Our target is a DUF1667 domain-containing protein from Eubacteriales: MSKRIEKDLICIVCPNGCRLHGVLTEEGKLEVTGNRCIRGNAFAGTELTNPTRSITTTVKTVFEDFPFLPVRTNGEVPKYAVAAVLEELQRLVVTKRMVCGDVVLENAAETGVNIIATMTI

Our starting binder is a nanobody: QVQLVESGGGLVQAGGSLRLSCAVSGRISSSDDLGWFRQAPGKEREFVATILGDSGRPLYADSVKGRFTISRDTAKNMVFLQMNSLKIEDTALYYCAVYVPRSGVVLLSAKYYDYWGQGTQVTVSS

Folding the sequences together gives this model.
């Protein structure tokens, strides 16, 4: 059976910054207060059930003139997977020139999310 | 289809040298990367060295840089690991492996390598 989850949040969907209180009941019902719109309700639901994050970092290259290539995820990964993605990226070395948008690593940490170059080198 | 057979392991005193060989049979591309990994008892398999197929450039783990040299004989379809100044912590089962390149990126993690040998034991004594 699912656990009851209760959390205070600041909505980041718009500049209002609503202070939200979200409850996910044992029955799976989402109860949100403090939101001014349905988007605040949806934000609270995501943060209580499956928080996600995007990642921007650098990876090593073999090139002396460009030793680190900036990269990002092409979507969001589950928050619990962020460390695993970063660990994989620490073990990665780019060995050919890249164009901005090129896929550097497919399916990072088995999340289904790719890592892409954010610069051309 | 692809088989890798390591040889050259053995017992050696600290400070000594060994040369490992890996014979590769079956079809691999000249652009595939060939590398060495090692596994000490109770530890995960760790990267040692790789030689890039497209450039011939070697890459080394920090723990072996300056002491180990990887080389490839394309005509004989072999890869070698010259190990000098051996330390007790170099004791491990050494594996030869093939990485089929994806997007020009080399992953220094064992889980991405496609073909593996059975390993050859290197034991360094004091």
């Amino acid at each position: 059976m699912s656990k009851r989850i209760e959390k205070d949040l600041i909505c980041i969907v718009c500049p209002n910054g609503c202070r939200l209180h979200g409850v996910l009941t044992e029955e799976g019902k989402l109860e949100v207060t403090g939101n001014r719109c349905i988007r605040g309700n949806a934000f609270a639901g995501t943060e209580l059930t499956n928080p996600t994050r995007s990642i921007t970092t650098t990876v090593k290259t073999v090139f002396e003139d460009f030793p680190f290539l900036p990269v990002r995820t092409n979507g969001e990964v589950p928050k619990y997977a962020v460390a695993a993605v970063l660990e994989e990226l620490q073990r990665l070395v780019v060995t050919k020139r890249m164009v901005c948008g090129d896929v550097v690593l497919e399916n990072a940490a088995e999340t289904g999310v790719n890592i892409i170059a954010t610069m051309t080198i | 289809q692809v088989q890798l057979v390591e040889s050259g392991g053995g017992l050696v005193q600290a400070g000594g040298s060994l040369r490992l060989s890996c014979a590769v049979s079956g079809r691999i591309s000249s652009s595939d990367d060939l590398g060495w990994f090692r596994q000490a008892p109770g530890k995960e398999r760790e990267f040692v060295a790789t030689i890039l197929g497209d450039s011939g450039r070697p890459l080394y783990a920090d723990s072996v840089k300056g002491r180990f040299t990887i080389s490839r004989d394309t005509a004989k379809n072999m890869v070698f690991l010259q190990m000098n100044s051996l330390k007790i912590e170099d004791t491990a089962l050494y594996y030869c492996a093939v990485y089929v390149p994806r997007s020009g990126v080399v992953l220094l993690s064992a889980k991405y390598y496609d073909y593996w040998g059975q390993g050859t034991q290197v034991t360094v004594s004091s």

Numbering runs sequentially along each chain, without an antibody numbering scheme. The site centres on the target's L92–V94 strand, with helical E88 and R91 on one side and loop residues such as V62 and T95 nearby. The nanobody's CDR3 lies along that strand, pairing backbone to backbone, while CDR2 rests against V62, V93 and T95. All structures and binding effects here are computed, not measured.

Y112→Q in CDR3: keep or toss? Toss; predicted binding worsens. The tyrosine hydrogen-bonds to target E88, and with glutamine the binder has no reliable pose. Glutamine can donate hydrogen bonds too, so the ring's reach or rigidity may matter.

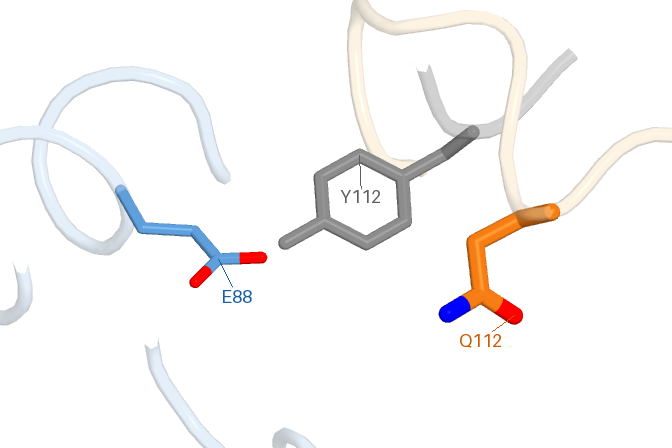
Y112→Q beside target E88, with the old side chain gray, the new one orange and target residues blue. Only one of the repeated predictions is pictured each time, with dashes for its possible hydrogen bonds; the discussion ignores those that don't recur across predictions.

May I ask whether L108→P in CDR3 is bad news? Yes, for predicted binding it is. Leucine lies against target R91 and V93 and makes a backbone hydrogen bond with R91. The proline variant cannot be placed with confidence, plausibly because proline lacks a backbone NH and restricts the loop's shape.

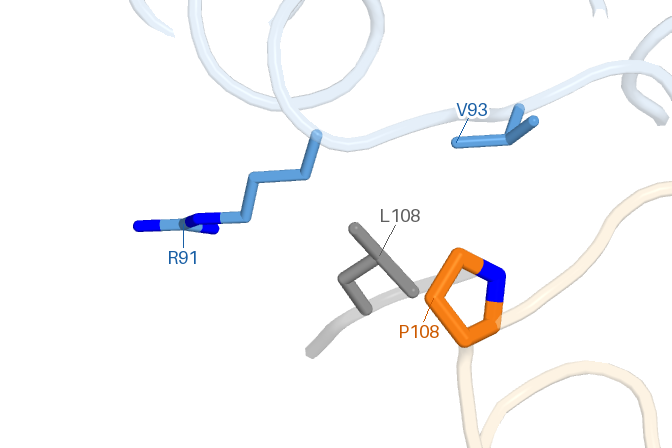
L108→P near target R91 and V93.

I wonder, does R57→I in CDR2 make a weaker binder? No, it is predicted to be much stronger, and it becomes the current lead. Arginine touches target V62 and hydrogen-bonds to its backbone; isoleucine keeps only the packing. A firm, nonpolar side chain seems to suit that valine better than a flexible, charged one.

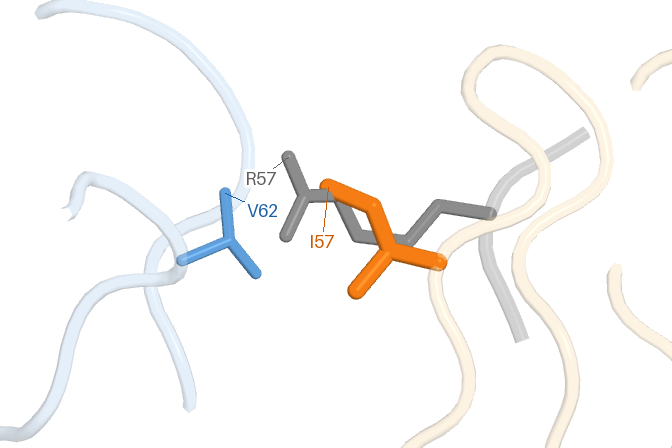
R57→I beside target V62.

Is L107→K in CDR3 favourable or unfavourable? Strongly unfavourable for modelled binding. Leucine contacts target L92 and L105, while lysine keeps only L92. Binder V105 gains contact with target V104, and binder K111 loses its salt bridge to E88. The likely trouble is a charge placed against hydrophobic side chains.

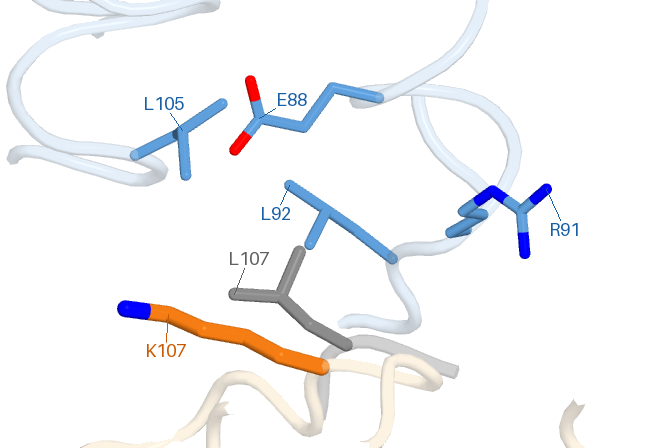
L107→K among target E88, R91, L92 and L105.

What should we expect of I57→M? Probably diminished binding. Both residues rest on target V62, and binder V106 even gains contact with V93. The contacts don't explain the decline, though methionine's flexibility could be a cost.

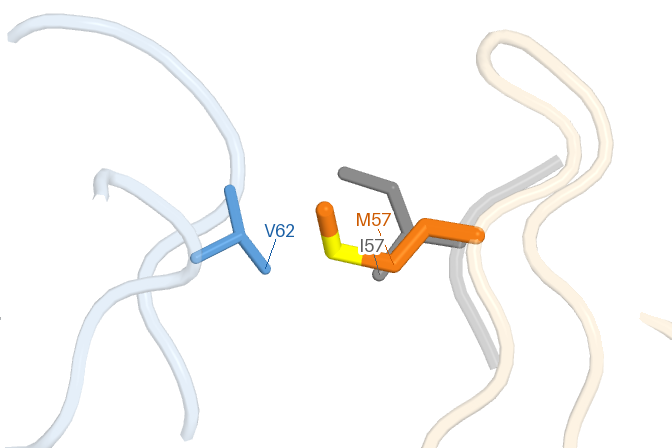
I57→M beside target V62.

Does I57→T hurt or help? It hurts predicted binding. Threonine is branched like isoleucine but shorter and polar, and it holds no lasting contact with the target. Branching alone is apparently not enough to cover V62.

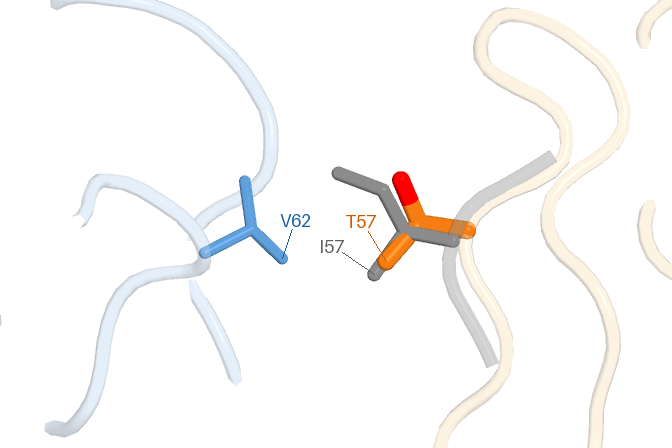
I57→T near target V62.

G104→Q in CDR3: keep or toss? Either would do, as predicted binding hardly moves; we stay with glycine. Its backbone hydrogen-bonds to target T95 and K96. Glutamine preserves those bonds, leans on K96 and M98, and adds a hydrogen bond to R97's backbone. Extra contacts need not bring a gain.

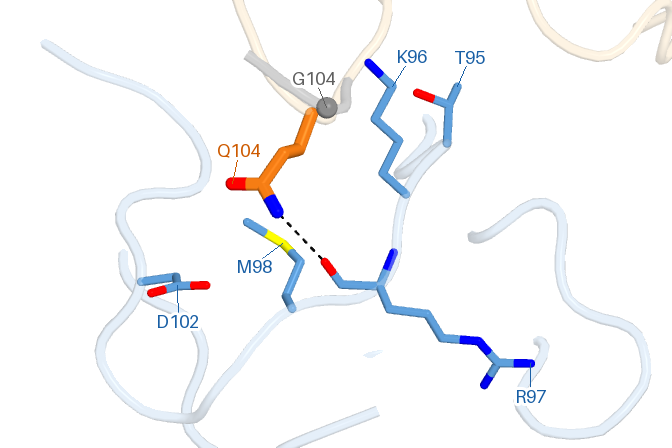
G104→Q with target T95, K96, R97, M98 and D102.

If you don't mind my asking, is L52→F in CDR2 bad news? Yes, very bad news for computed binding. Leucine sits against target T95, and with phenylalanine no dependable pose emerges. The rigid ring may be too bulky for this spot.

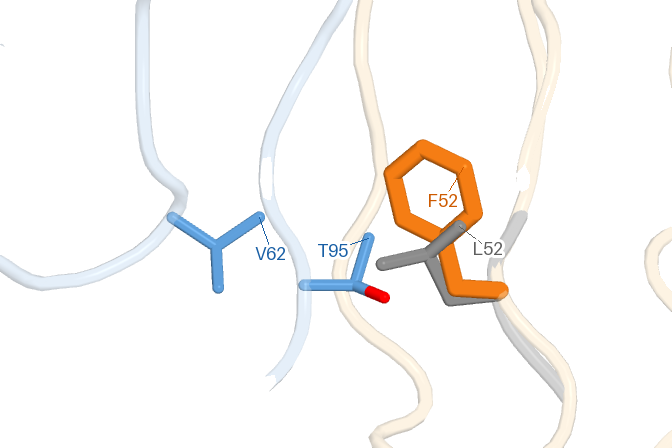
L52→F laid onto the earlier design's pose, near target V62 and T95.

Might you tell me whether S103→G in CDR3 weakens the binder? It is predicted to strengthen it, and this candidate becomes the current lead. Serine only grazes target M98, and glycine just brushes M98 and V103. Such faint contacts explain little; perhaps glycine lets the loop settle more easily.

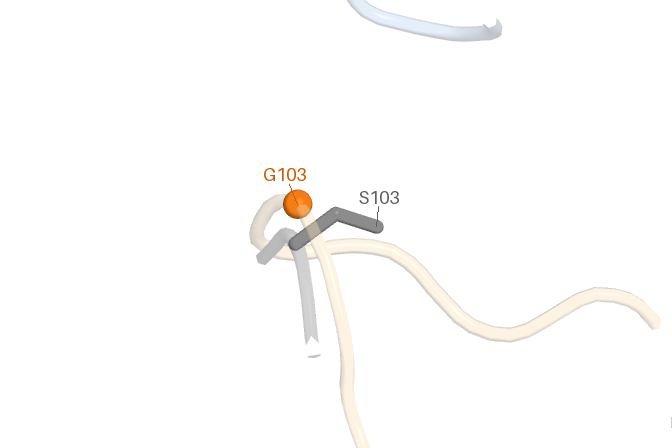
S103→G, with no target residue close enough to be drawn.

Would you call S109→M in CDR3 favourable or unfavourable? Favourable for predicted binding, so we carry it forward. Serine scarcely reaches target R91, whereas methionine lies against both E88 and R91. Charged residues have nonpolar stems, and a long, uncharged side chain can plausibly cover them.

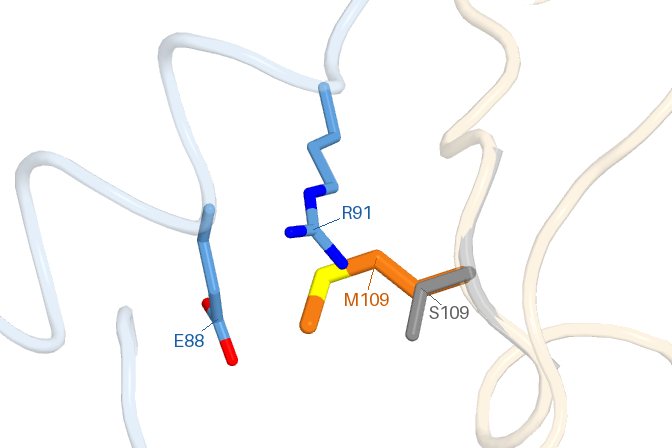
S109→M beside target E88 and R91.

What is the expected outcome of K111→G in CDR3? Probably unchanged binding, and the current lead keeps its lysine. The salt bridge to target E88 disappears and glycine makes no steady contact, while binder L107 now touches E88. Either the bridge is worth little or the new packing offsets its loss.

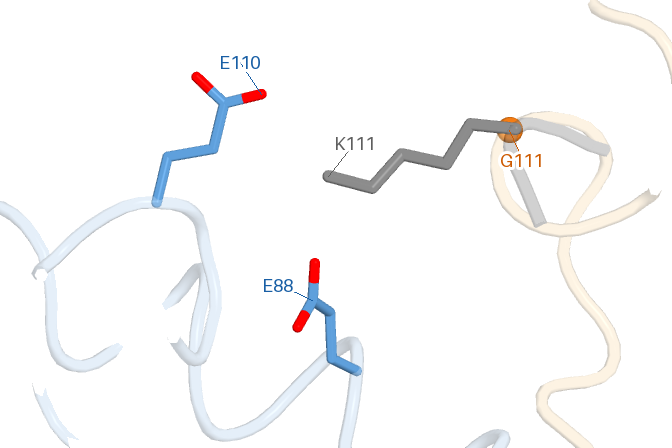
K111→G near target E88 and E110.

Does V106→Y in CDR3 hurt or help? It hurts predicted binding badly. The backbone bond with target V93 survives, but valine's packing on T95 goes. The binder also loses the current lead's D54 salt bridge and G104 backbone bond, both with K96, and V105's contact with V94, gaining only L108's contact with V93. The large ring seems to pry this end of the interface apart.

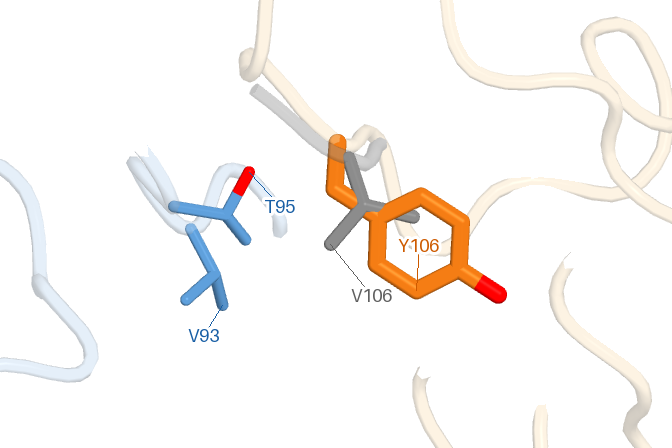
V106→Y beside target V93 and T95.

L59→I in CDR2: keep or toss? Either; modelled binding is about the same, and leucine stays. Leucine touches target V93, isoleucine touches V62 as well, and binder L108 gains contact with V93. Both similarly sized hydrophobic shapes appear to serve.

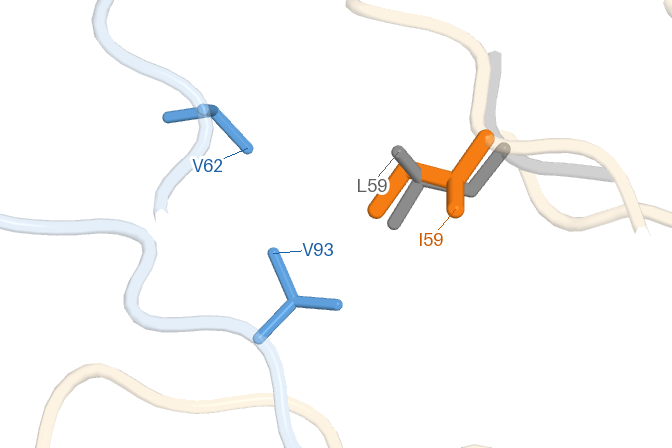
L59→I near target V62 and V93.

May I ask whether V106→I is bad news? Neither good nor bad for predicted binding, so valine remains. Isoleucine retains the backbone bond with target V93 and the packing on T95. There is apparently room for one more carbon on a branched side chain of the kind strands favor.

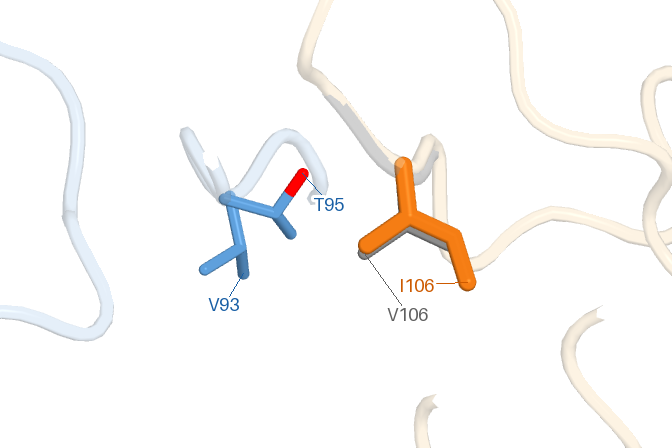
V106→I beside target V93 and T95.

I wonder, does M109→D make a weaker binder? Yes, it is predicted to be weaker. Aspartate still touches target R91 and forms a salt bridge with it, but gives up methionine's contact with E88. Binder K111 loses its bridge to E88, while L108 gains contact with V93. A short acid probably covers less surface and may repel E88.

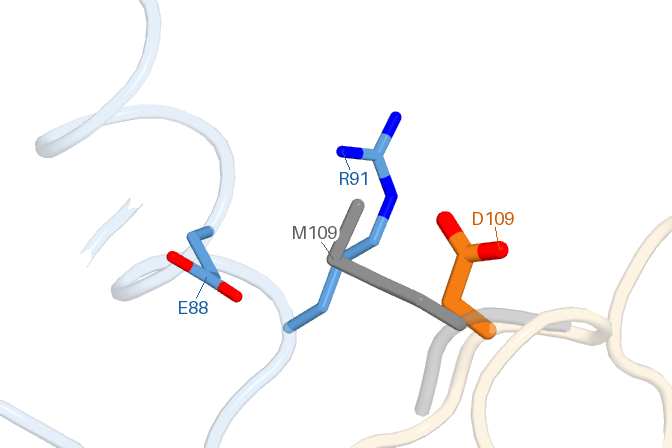
M109→D beside target E88 and R91.

Is L108→E favourable or unfavourable? Highly unfavourable for computed binding. In the current lead, leucine's backbone bonds with target R91; with glutamate, the binder finds no trustworthy pose. Unlike proline, glutamate keeps its backbone NH, so the side chain seems to matter too, perhaps because a charge sits poorly near V93.

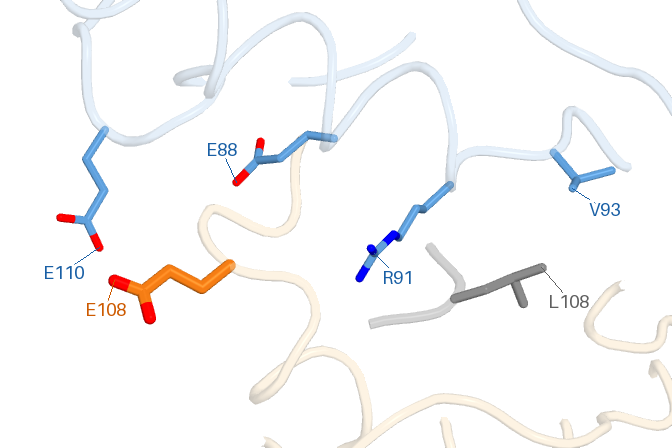
L108→E laid onto the earlier design's pose, near target E88, R91, V93 and E110.

What should we expect of I57→Y? Probably much the same binding, and we retain isoleucine. Tyrosine rests on target V62 just as isoleucine does. Given the results for arginine, methionine and threonine, we can infer a preference for a substantial, fairly rigid nonpolar surface, whether branched or aromatic.

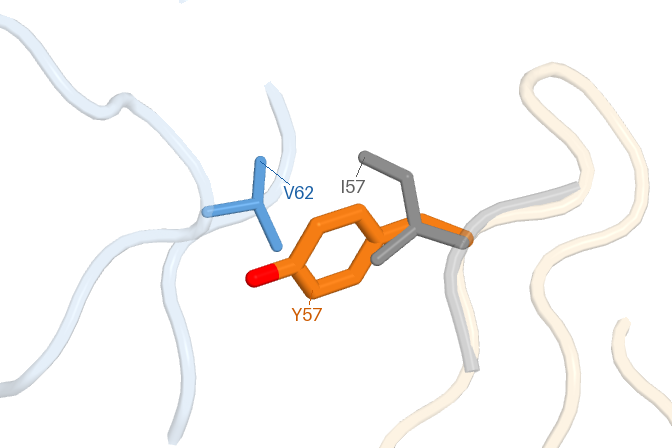
I57→Y beside target V62.

Does L52→K hurt or help? It hurts predicted binding severely. Lysine still touches target T95, but binder V106 no longer does, and binder D54 loses its salt bridge with K96. The added positive charge may repel K96 or compete for D54. Since phenylalanine also fares badly, both size and nonpolar character seem to count here.

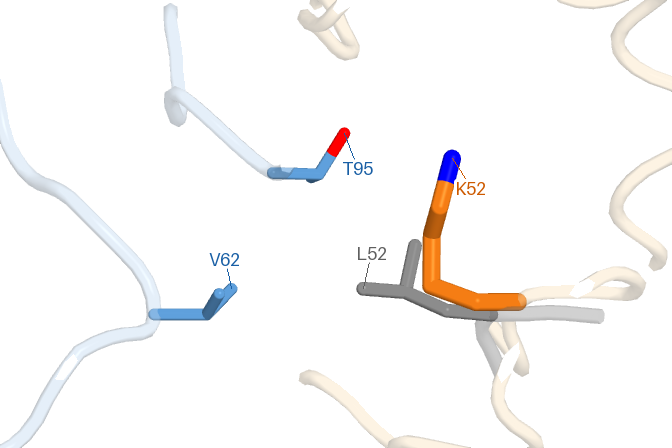
L52→K near target V62 and T95.

The best design overall carries R57→I/S103→G/S109→M, has a confidently modelled interface, and is predicted to bind far better than the starting nanobody: QVQLVESGGGLVQAGGSLRLSCAVSGRISSSDDLGWFRQAPGKEREFVATILGDSGIPLYADSVKGRFTISRDTAKNMVFLQMNSLKIEDTALYYCAVYVPRGGVVLLMAKYYDYWGQGTQVTVSS

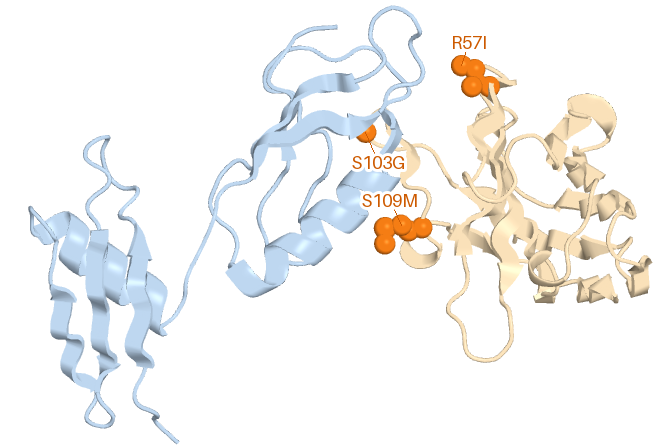
The whole final complex, with the target pale blue, the binder pale orange and side chains that differ from the start as orange spheres.

So what does this target want? The predictions favor a CDR3 whose backbone, at binder positions 104, 106 and 108, pairs with target R91, V93, T95 and K96, supported by nonpolar side chains. These include valine or isoleucine at 106, leucine at 107 against target L92 and L105, leucine at 108, and methionine at 109 across target E88 and R91. They also favor glycine at binder 103 and tyrosine at 112, facing target E88. In CDR2 they favor leucine at 52 against target T95, isoleucine or tyrosine at 57 against V62, and leucine or isoleucine at 59 against V93. Binder D54 and V105 also make contacts, but neither is tested by substitution.

Binder position 104 tolerates glutamine, and the salt bridge from 111 looks dispensable. The predictions argue against large rings at binder 52 and 106, proline at 108, glutamine at 112, small polar or highly flexible side chains at 57, and the charged residues tried at 52, 57, 107, 108 and 109, even where a salt bridge forms.